Designing a minibinder for ATP synthase subunit delta

The binder covers a helical surface on ATP synthase subunit delta from Hyphomicrobiales. Two stretches of the target's chain form this surface, mixing nonpolar side chains with polar and charged ones. The binder has 63 residues and meets the target with its second and third helices.

Target sequence: MAQSSSPVSGVAERYAQSLFELARDDGSIDATESELLQYQQLIDENADFRRLVESPAFTSDDQLRAISAVVAETRPSGLVGNFLKVVAANRRLFALPSIVRGFRVMAAEHRGEVDAEVVSAHPLSDDQRRELRDALGRYTSKTVTMRESVDPAILGGLVVRIGSRQIDTSLRTKLSSLKLALKEVG

Starting binder sequence: SDYIDPPEALKMARQALDRNGDPEELEDLIDRLLIKMISGKYPEYYEDMEAIYFRLERELEER

Folding the sequences together gives this model.
């Protein structure tokens, strides 16, 4: 039930998520995705680059030097350039194809749906879930995909996170305050 | 949108490691450090953040 059952999947998801959050905050999700696809194409079509990414024979210093040279040649955005260097320095370059795939999923979801993380003290009823989704849809003007979790430690209320915005009702408010707070915004 | 700067994040991470903080705490700190590393905003703290990032990852994997 918990996080990833595969080490590569979990690592790739963390890096993809971190890059996605930065790109979203920058308003550069589409541009970032396009650049990542170009590097995936380079992996697919250039045996030397594929070897650099996939081979365990390279030290992280070698990979960082090589990736820095590739960044200098291809001139990606500052965000993507920094990202590639961090991935290489952290010995995670082998995960780059999986990172690209994860980012693409996140970008696709963002274009058609927006994810909302919802933490509640108790499981939401079907009616509460539907009402919350509708309220968030009106607030965001998008189709909301809710990711629900239960944390009794919040002692009641709801914590809702969409993108970089957080709506915190956990300590001082009850479930009904969510509807009032969202109405005041709309 | 991080409200804590790298010195404070590093201090929190070192303290969490020293007291065997729970997995959710360590994962939150990993995410905070990784975003700062990727952002490129804190070059003077990069090596310190990287070192602590790897310690946090190892701790979660060794549990």
């Amino acid at each position: 039930m918990a996080q990833s059952s595969s080490p590569v999947s979990g690592v790739a998801e963390r890096y993809a998520q971190s890059l996605f959050e930065l790109a979203r905050d920058d308003g550069s999700i589409d541009a970032t995705e396009s650049e990542l696809l170009q590097y995936q194409q380079l992996i697919d079509e250039n045996a030397d680059f594929r070897r650099l990414v996939e081979s365990p024979a390279f030290t992280s210093d070698d990979q960082l030097r090589a990736i820095s040279a590739v960044v200098a040649e291809t001139r990606p955005s500052g965000l993507v350039g920094n990202f590639l260097k961090v991935v290489a320095a952290n010995r995670r370059l082998f995960a780059l194809p999986s990172i690209v795939r994860g980012f693409r999923v996140m970008a696709a979801e963002h274009r058609g749906e927006v994810d909302a993380e919802v933490v509640s003290a108790h499981p939401l009823s079907d009616d509460q879930r539907r009402e919350l989704r509708d309220a968030l849809g009106r607030y965001t003007s998008k189709t909301v995909t809710m990711r629900e979790s239960v944390d009794p430690a919040i002692l009641g209320g709801l914590v809702v996170r969409i993108g970089s915005r957080q709506i915190d009702t956990s300590l001082r408010t009850k479930l009904s305050s969510l509807k009032l707070a969202l109405k005041e915004v709309g | 949108s991080d409200y804590i700067d790298p010195p404070e994040a590093l201090k929190m991470a070192r303290q969490a490691l020293d007291r065997n903080g729970d997995p959710e705490e360590l994962e939150d700190l990993i995410d905070r450090l990784l975003i700062k590393m990727i952002s490129g905003k804190y070059p003077e703290y990069y090596e310190d953040m990287e070192a602590i990032y790897f310690r946090l990852e190892r701790e979660l994997e060794e549990r």

On the target, one stretch presents Arg14, Tyr15, Ser18, Leu19, Glu21 and Leu22, and the other presents Leu79, Asn82, Phe83, Val86, Ala89, Asn90 and Arg92. All structures and outcomes here are predicted by computation, and none has been measured. Each step mutates the template, meaning the best binder so far, and is judged against it.

Step 1. E50H changes a glutamate on the binder's third helix that only grazes the target's Ala89 and Asn90. The change seems to help predicted binding. His50 forms hydrogen bonds with the backbone of Ala89 and with Asn90, although binder Tyr46 loses its packing on target Val86. Histidine can both donate and accept hydrogen bonds, which probably suits this polar spot better than a carboxylate that only accepts them. E50H enters the template.

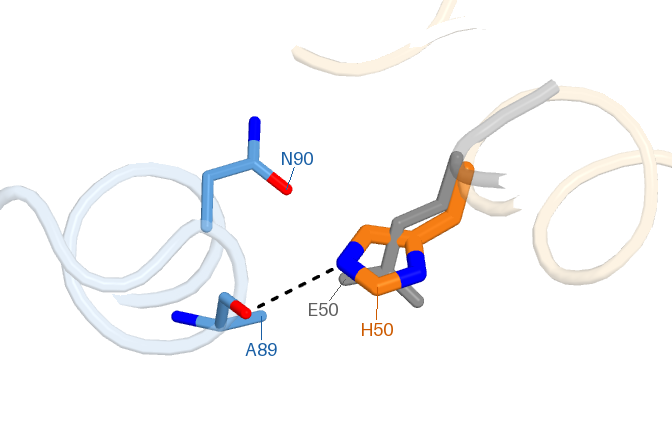
E50H beside target Ala89 and Asn90, with the old side chain in gray, the new one in orange and target residues in blue. Only one of the repeated predictions is pictured each time, with dashes for its possible hydrogen bonds; only those that persist from model to model count as bonds in the text.

Step 2. I38L alters an isoleucine on the second helix that packs against the target's Leu22, Phe83 and Val86 and makes a backbone hydrogen bond to its Asn82. Relative to the template, the mutation makes the predicted interaction weaker. Leu38 keeps most of these partners but trades Leu22 for Ser18, and binder Tyr46 replaces Met37 against Val86. Leucine is the same size but branches farther from the backbone, so this nonpolar patch appears sensitive to shape. Ile38 stays.

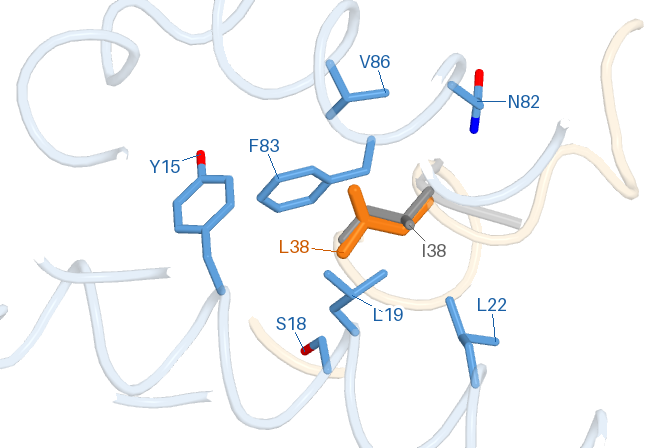
I38L among target Tyr15, Ser18, Leu19, Leu22, Asn82, Phe83 and Val86.

Step 3. L34R replaces a second-helix leucine lying against the target's Arg14, Tyr15 and Ser18. The computed verdict on binding is a loss. Arg34 keeps those partners and adds a hydrogen bond to Ser18. Elsewhere on the binder, Tyr46 and His50 gain packing, while Ile30, Met37 and Ser39 lose contacts. A long, charged side chain probably fits less snugly than leucine, and it brings positive charge near Arg14. The template is unchanged.

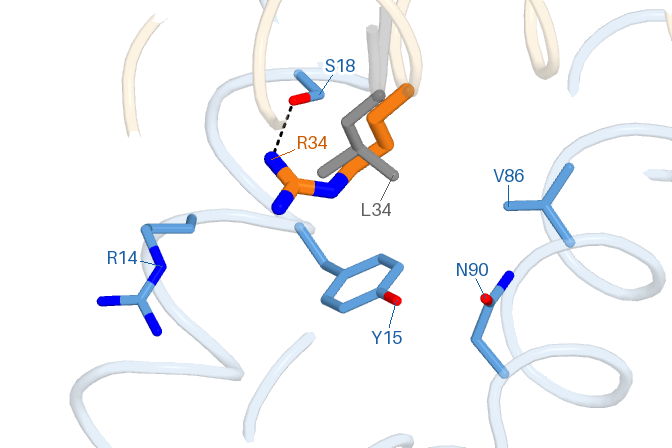
L34R with target Arg14, Tyr15, Ser18, Val86 and Asn90.

Step 4. E61Q neutralizes a third-helix glutamate that forms a salt bridge with the target's Arg92. In the model, the change seems to do essentially nothing. Gln61 has no lasting contact with the target, so the bridge appears dispensable, perhaps because binder Glu57 also pairs with Arg92. The template keeps Glu61.

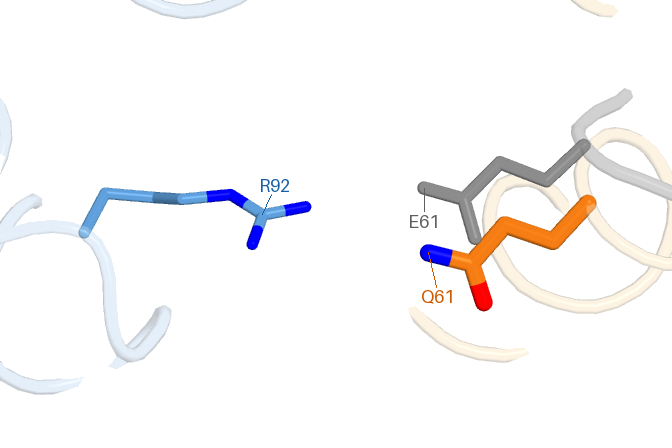
E61Q near target Arg92.

Step 5. D5P/F54I changes a loop aspartate with no steady target contact and a third-helix phenylalanine that just brushes the target's Arg91. Together they make the predicted interaction stronger than the template's. Pro5 also stays clear of the target, Ile54 lightly touches target Asn90, and binder Tyr46 regains its packing on target Val86. Proline may stiffen the loop, or the smaller residue at 54 may let the helix settle, but neither mutation can be credited alone. Both join E50H in the template.

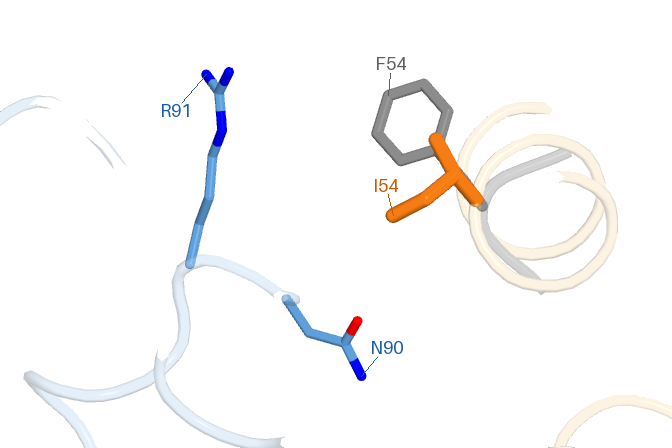
F54I beside target Asn90 and Arg91.

Step 6. D2P/N20G changes two binder loop residues, neither in steady contact with the target. The call on predicted binding is about even. The new residues make no steady contact either, and binder Tyr46 slips off target Val86. Proline restricts a backbone and glycine frees it, but away from the interface their combined effect appears negligible. Neither is carried forward.

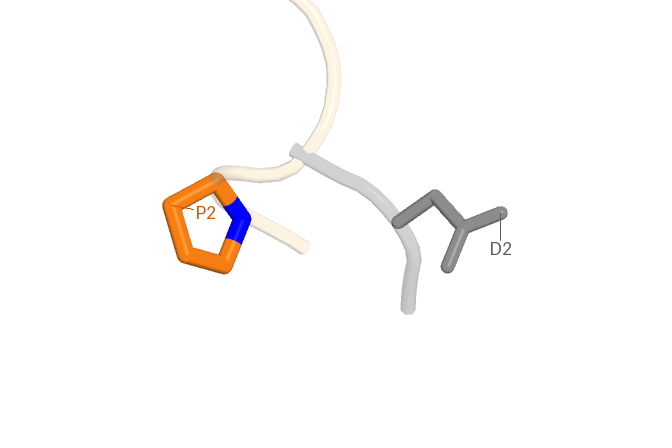
D2P, with the old binder laid onto the new pose and no target residue close enough to be drawn.

Step 7. Y53F removes the hydroxyl from a third-helix tyrosine that hydrogen-bonds to the target's Tyr15 and packs on its Asn90. The change seems to make little difference to predicted binding. Phe53 keeps the packing without the hydrogen bond, and binder Ile35 loses touch with target Glu21. The hydrogen bond may add little because water could satisfy the same groups. Tyr53 stays.

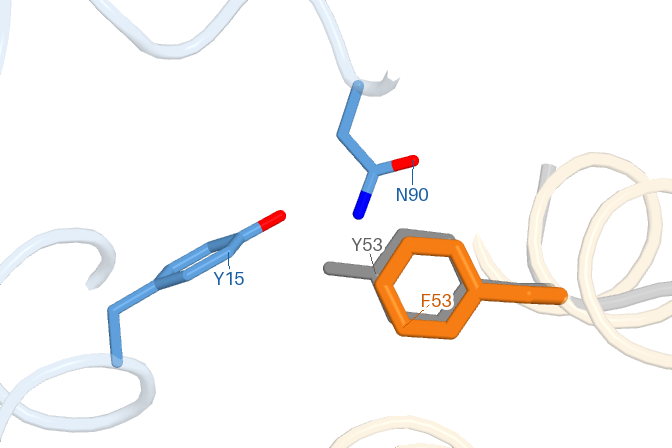
Y53F with target Tyr15 and Asn90.

Step 8. L34A shortens the leucine that rests on the target's Arg14, Tyr15 and Ser18. Compared with the template, the modelled interaction is far weaker. No reliable bound arrangement emerges, so new contacts cannot be described. A methyl group presumably leaves much of leucine's space empty at the heart of the interface. Leu34 is retained.

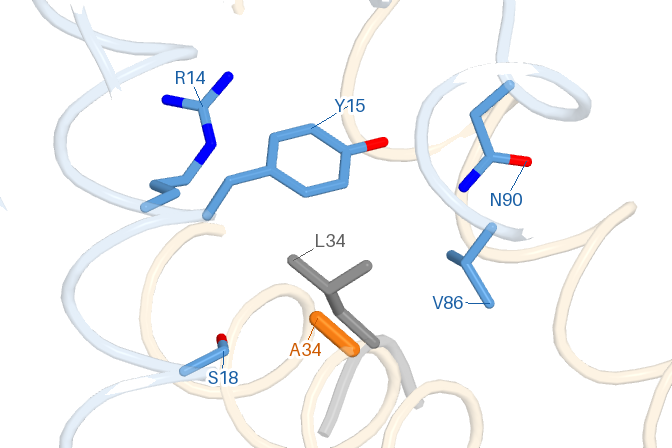
L34A with target Arg14, Tyr15, Ser18, Val86 and Asn90.

Step 9. L34Q puts a neutral amide in place of the same leucine, packed on target Arg14, Tyr15 and Ser18. The predicted result for binding is a large loss. Gln34 packs on Tyr15 and hydrogen-bonds to Ser18 and the backbone of Arg14, while binder Tyr46 leaves target Val86. As with arginine, added hydrogen bonds apparently cannot repay the loss of leucine's fit. The template stands.

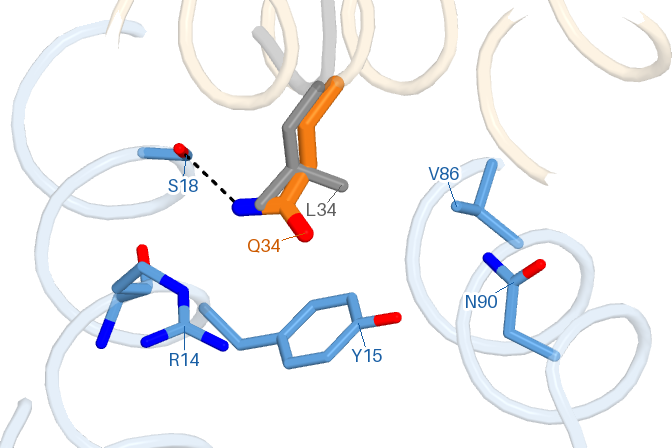
L34Q with target Arg14, Tyr15, Ser18, Val86 and Asn90.

Step 10. D31E lengthens a second-helix aspartate that forms a salt bridge with the target's Arg14. The change seems to hurt predicted binding. Glu31 gives up that bridge, packs on target Gln17 and approaches the like charge of target Glu21. Binder Glu57 picks up a bridge to Arg14, and Met37 loses its backbone hydrogen bond to target Asn82. The extra methylene probably carries the charge past its partner and toward repulsion. Asp31 stays.

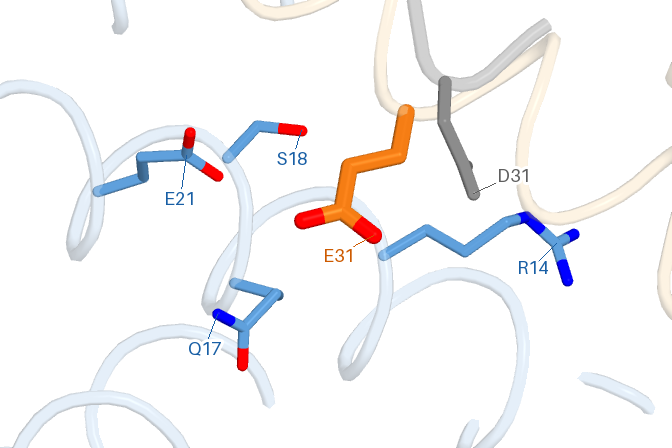
D31E among target Arg14, Gln17, Ser18 and Glu21.

Step 11. S39Q/E61W enlarges a second-helix serine that touches the target's Leu22 and replaces the glutamate bridging to its Arg92. The pair makes the computed interaction much weaker than the template's. Gln39 still meets Leu22, Trp61 finds no steady partner, and binder Ile35 and Met37 lose contacts with target Glu21 and Asn82. Step 4 suggests that the missing bridge is not the main cause, but either larger side chain could be responsible. Neither is kept.

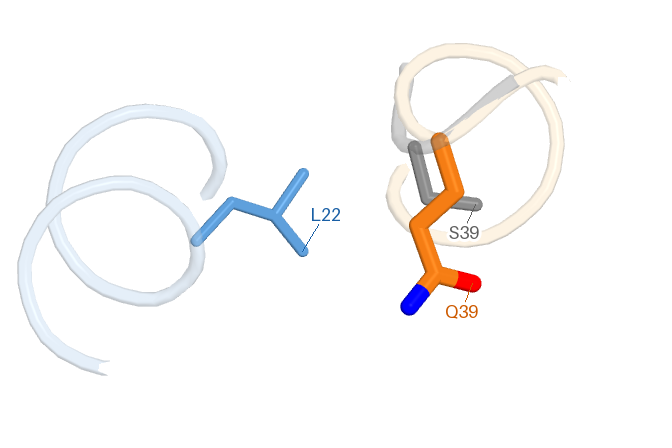
S39Q beside target Leu22.

Step 12. S39T adds a methyl group to that serine against target Leu22. The call for predicted binding is a loss. Thr39 still packs on Leu22, but binder Ile35 leaves target Glu21, and both Met37 and Ile38 lose their backbone hydrogen bonds to target Asn82. Extra bulk here may nudge the helix out of place, which would also fit the glutamine result. Ser39 stays.

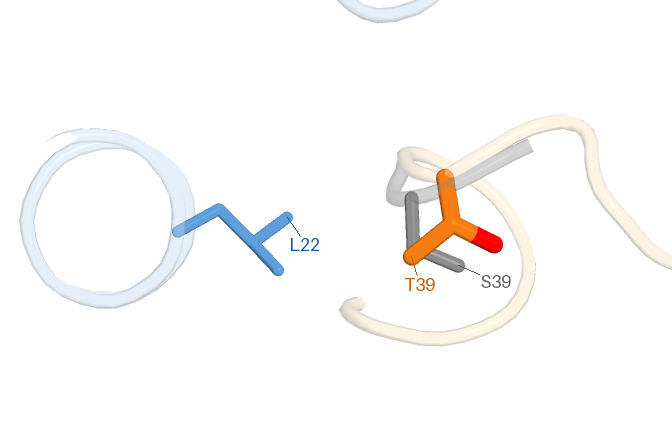
S39T beside target Leu22.

Step 13. L34N swaps the leucine contacting target Arg14, Tyr15 and Ser18 for a polar residue of similar outline. The change seems to hurt predicted binding greatly. Asn34 packs only on Tyr15. Its flat amide is costly to pull out of water and probably cannot fill the space as leucine's methyl groups do. The template keeps Leu34.

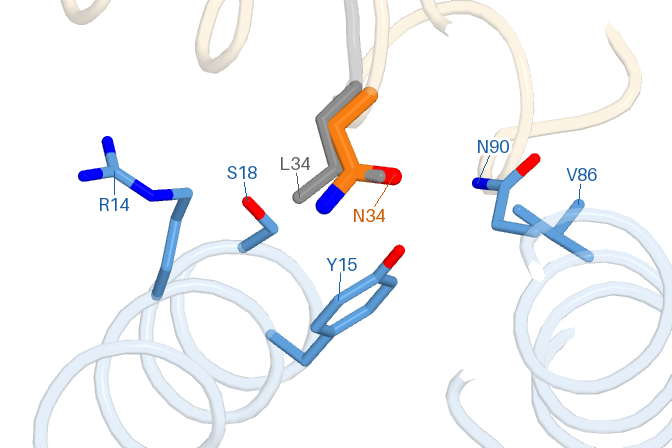
L34N with target Arg14, Tyr15, Ser18, Val86 and Asn90.

Step 14. I35S/E57Q changes a second-helix isoleucine packed on the target's Ser18, Glu21 and Leu22, and a third-helix glutamate bridged to its Arg92. Relative to the template, the predicted interaction is weaker. Ser35 only skims Ser18 and Leu22, Gln57 only skims target Asn90 and Arg92, and binder Met37 loses its bond to target Asn82. Packing and a charge pair disappear together, so their shares of the loss are unknown. Both mutations are dropped.

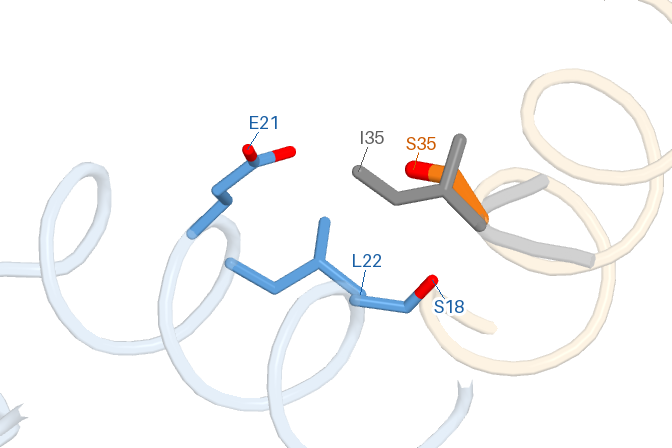
I35S with target Ser18, Glu21 and Leu22.

Step 15. Y53R/E57V replaces the tyrosine that contacts target Tyr15 and Asn90, along with the glutamate paired with target Arg92. The computed outcome is a large loss of binding. Arg53 hydrogen-bonds to Tyr15 but no longer packs on Asn90, and Val57 has no steady contact. Binder Met37 and Ile38 lose their bonds to target Asn82, and His50 its bond to the target's Ala89 backbone. Losing the ring, or making this face more positive near Arg92, could explain the result, but the mutations cannot be separated. The template is unchanged.

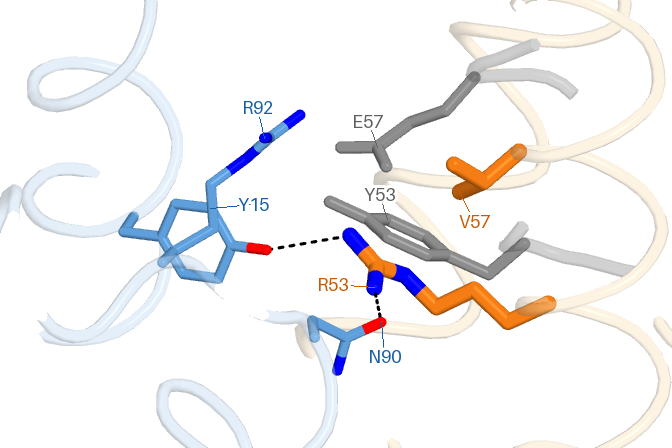
Y53R/E57V with target Tyr15, Asn90 and Arg92.

Step 16. I38Y puts an aromatic ring where isoleucine packs on target Leu22, Phe83 and Val86 and bonds through the backbone to Asn82. The change seems to hurt badly in the model. No trustworthy placement of the binder results. Tyrosine is probably too large for a site that already distinguishes isoleucine from leucine. Ile38 is retained.

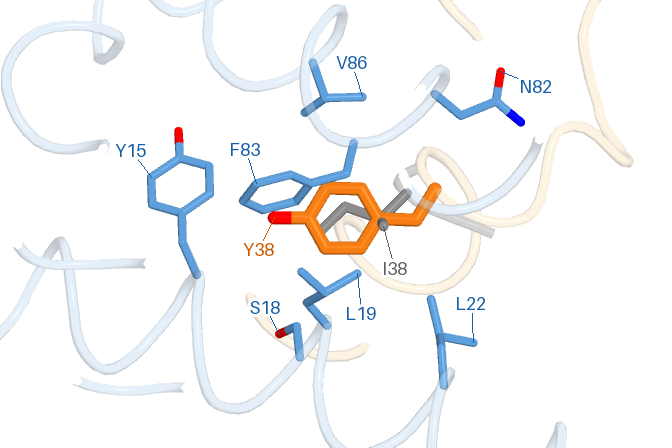
I38Y among target Tyr15, Ser18, Leu19, Leu22, Asn82, Phe83 and Val86.

Step 17. L34M offers an unbranched nonpolar side chain in place of the leucine on target Arg14, Tyr15 and Ser18. Against the template, the predicted interaction is far weaker. Met34 keeps the same partners, but binder Ile35, Met37 and Ser39 lose contacts with target Glu21, Asn82 and Leu22, respectively. Nonpolar character alone appears insufficient, and leucine's compact, branched shape probably matters too. The contacts do not explain why arginine costs less than methionine. Leu34 stays.

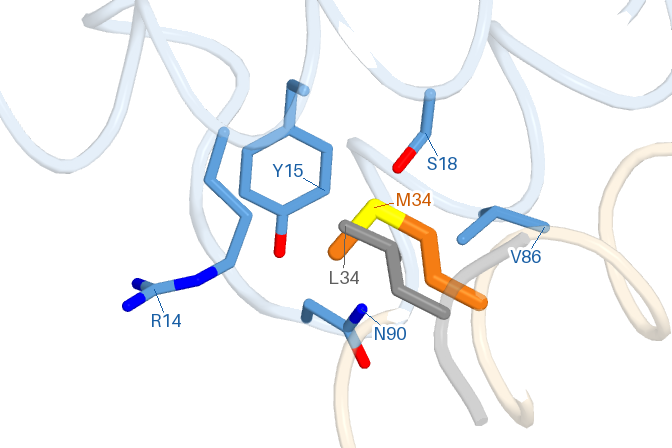
L34M with target Arg14, Tyr15, Ser18, Val86 and Asn90.

The best design overall is the template from step 5, carrying D5P/E50H/F54I. It is predicted to bind far better than the starting binder, and its interface is modelled with confidence.

Final binder sequence: SDYIPPPEALKMARQALDRNGDPEELEDLIDRLLIKMISGKYPEYYEDMHAIYIRLERELEER

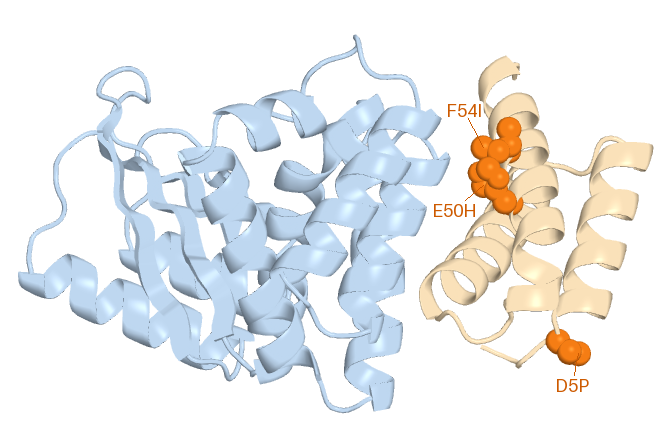
The whole final complex, with the target in pale blue, the binder in pale orange and side chains that differ from the start as orange spheres.

On the binder's second helix, the predictions favor closely fitted, branched nonpolar side chains: Leu34 against target Arg14, Tyr15 and Ser18, and Ile38 against target Leu22, Phe83 and Val86. Around these they favor a short acid at binder position 31 to meet target Arg14, and a small serine at 39.

On the third helix, they favor histidine at 50 for hydrogen bonds to target Ala89 and Asn90, and accept either tyrosine or phenylalanine at 53. The charge of binder Glu61 appears optional. Keeping binder Ile35 and Glu57 and adopting Pro5 and Ile54 are also favored, though the evidence comes only from paired mutations.

The predictions argue against any tested replacement at binder positions 34 and 38, even a conservative one, as well as a longer acid at 31 and added bulk at 39. On this surface, they favor preserving the fit of the central side chains over trading it for extra hydrogen bonds.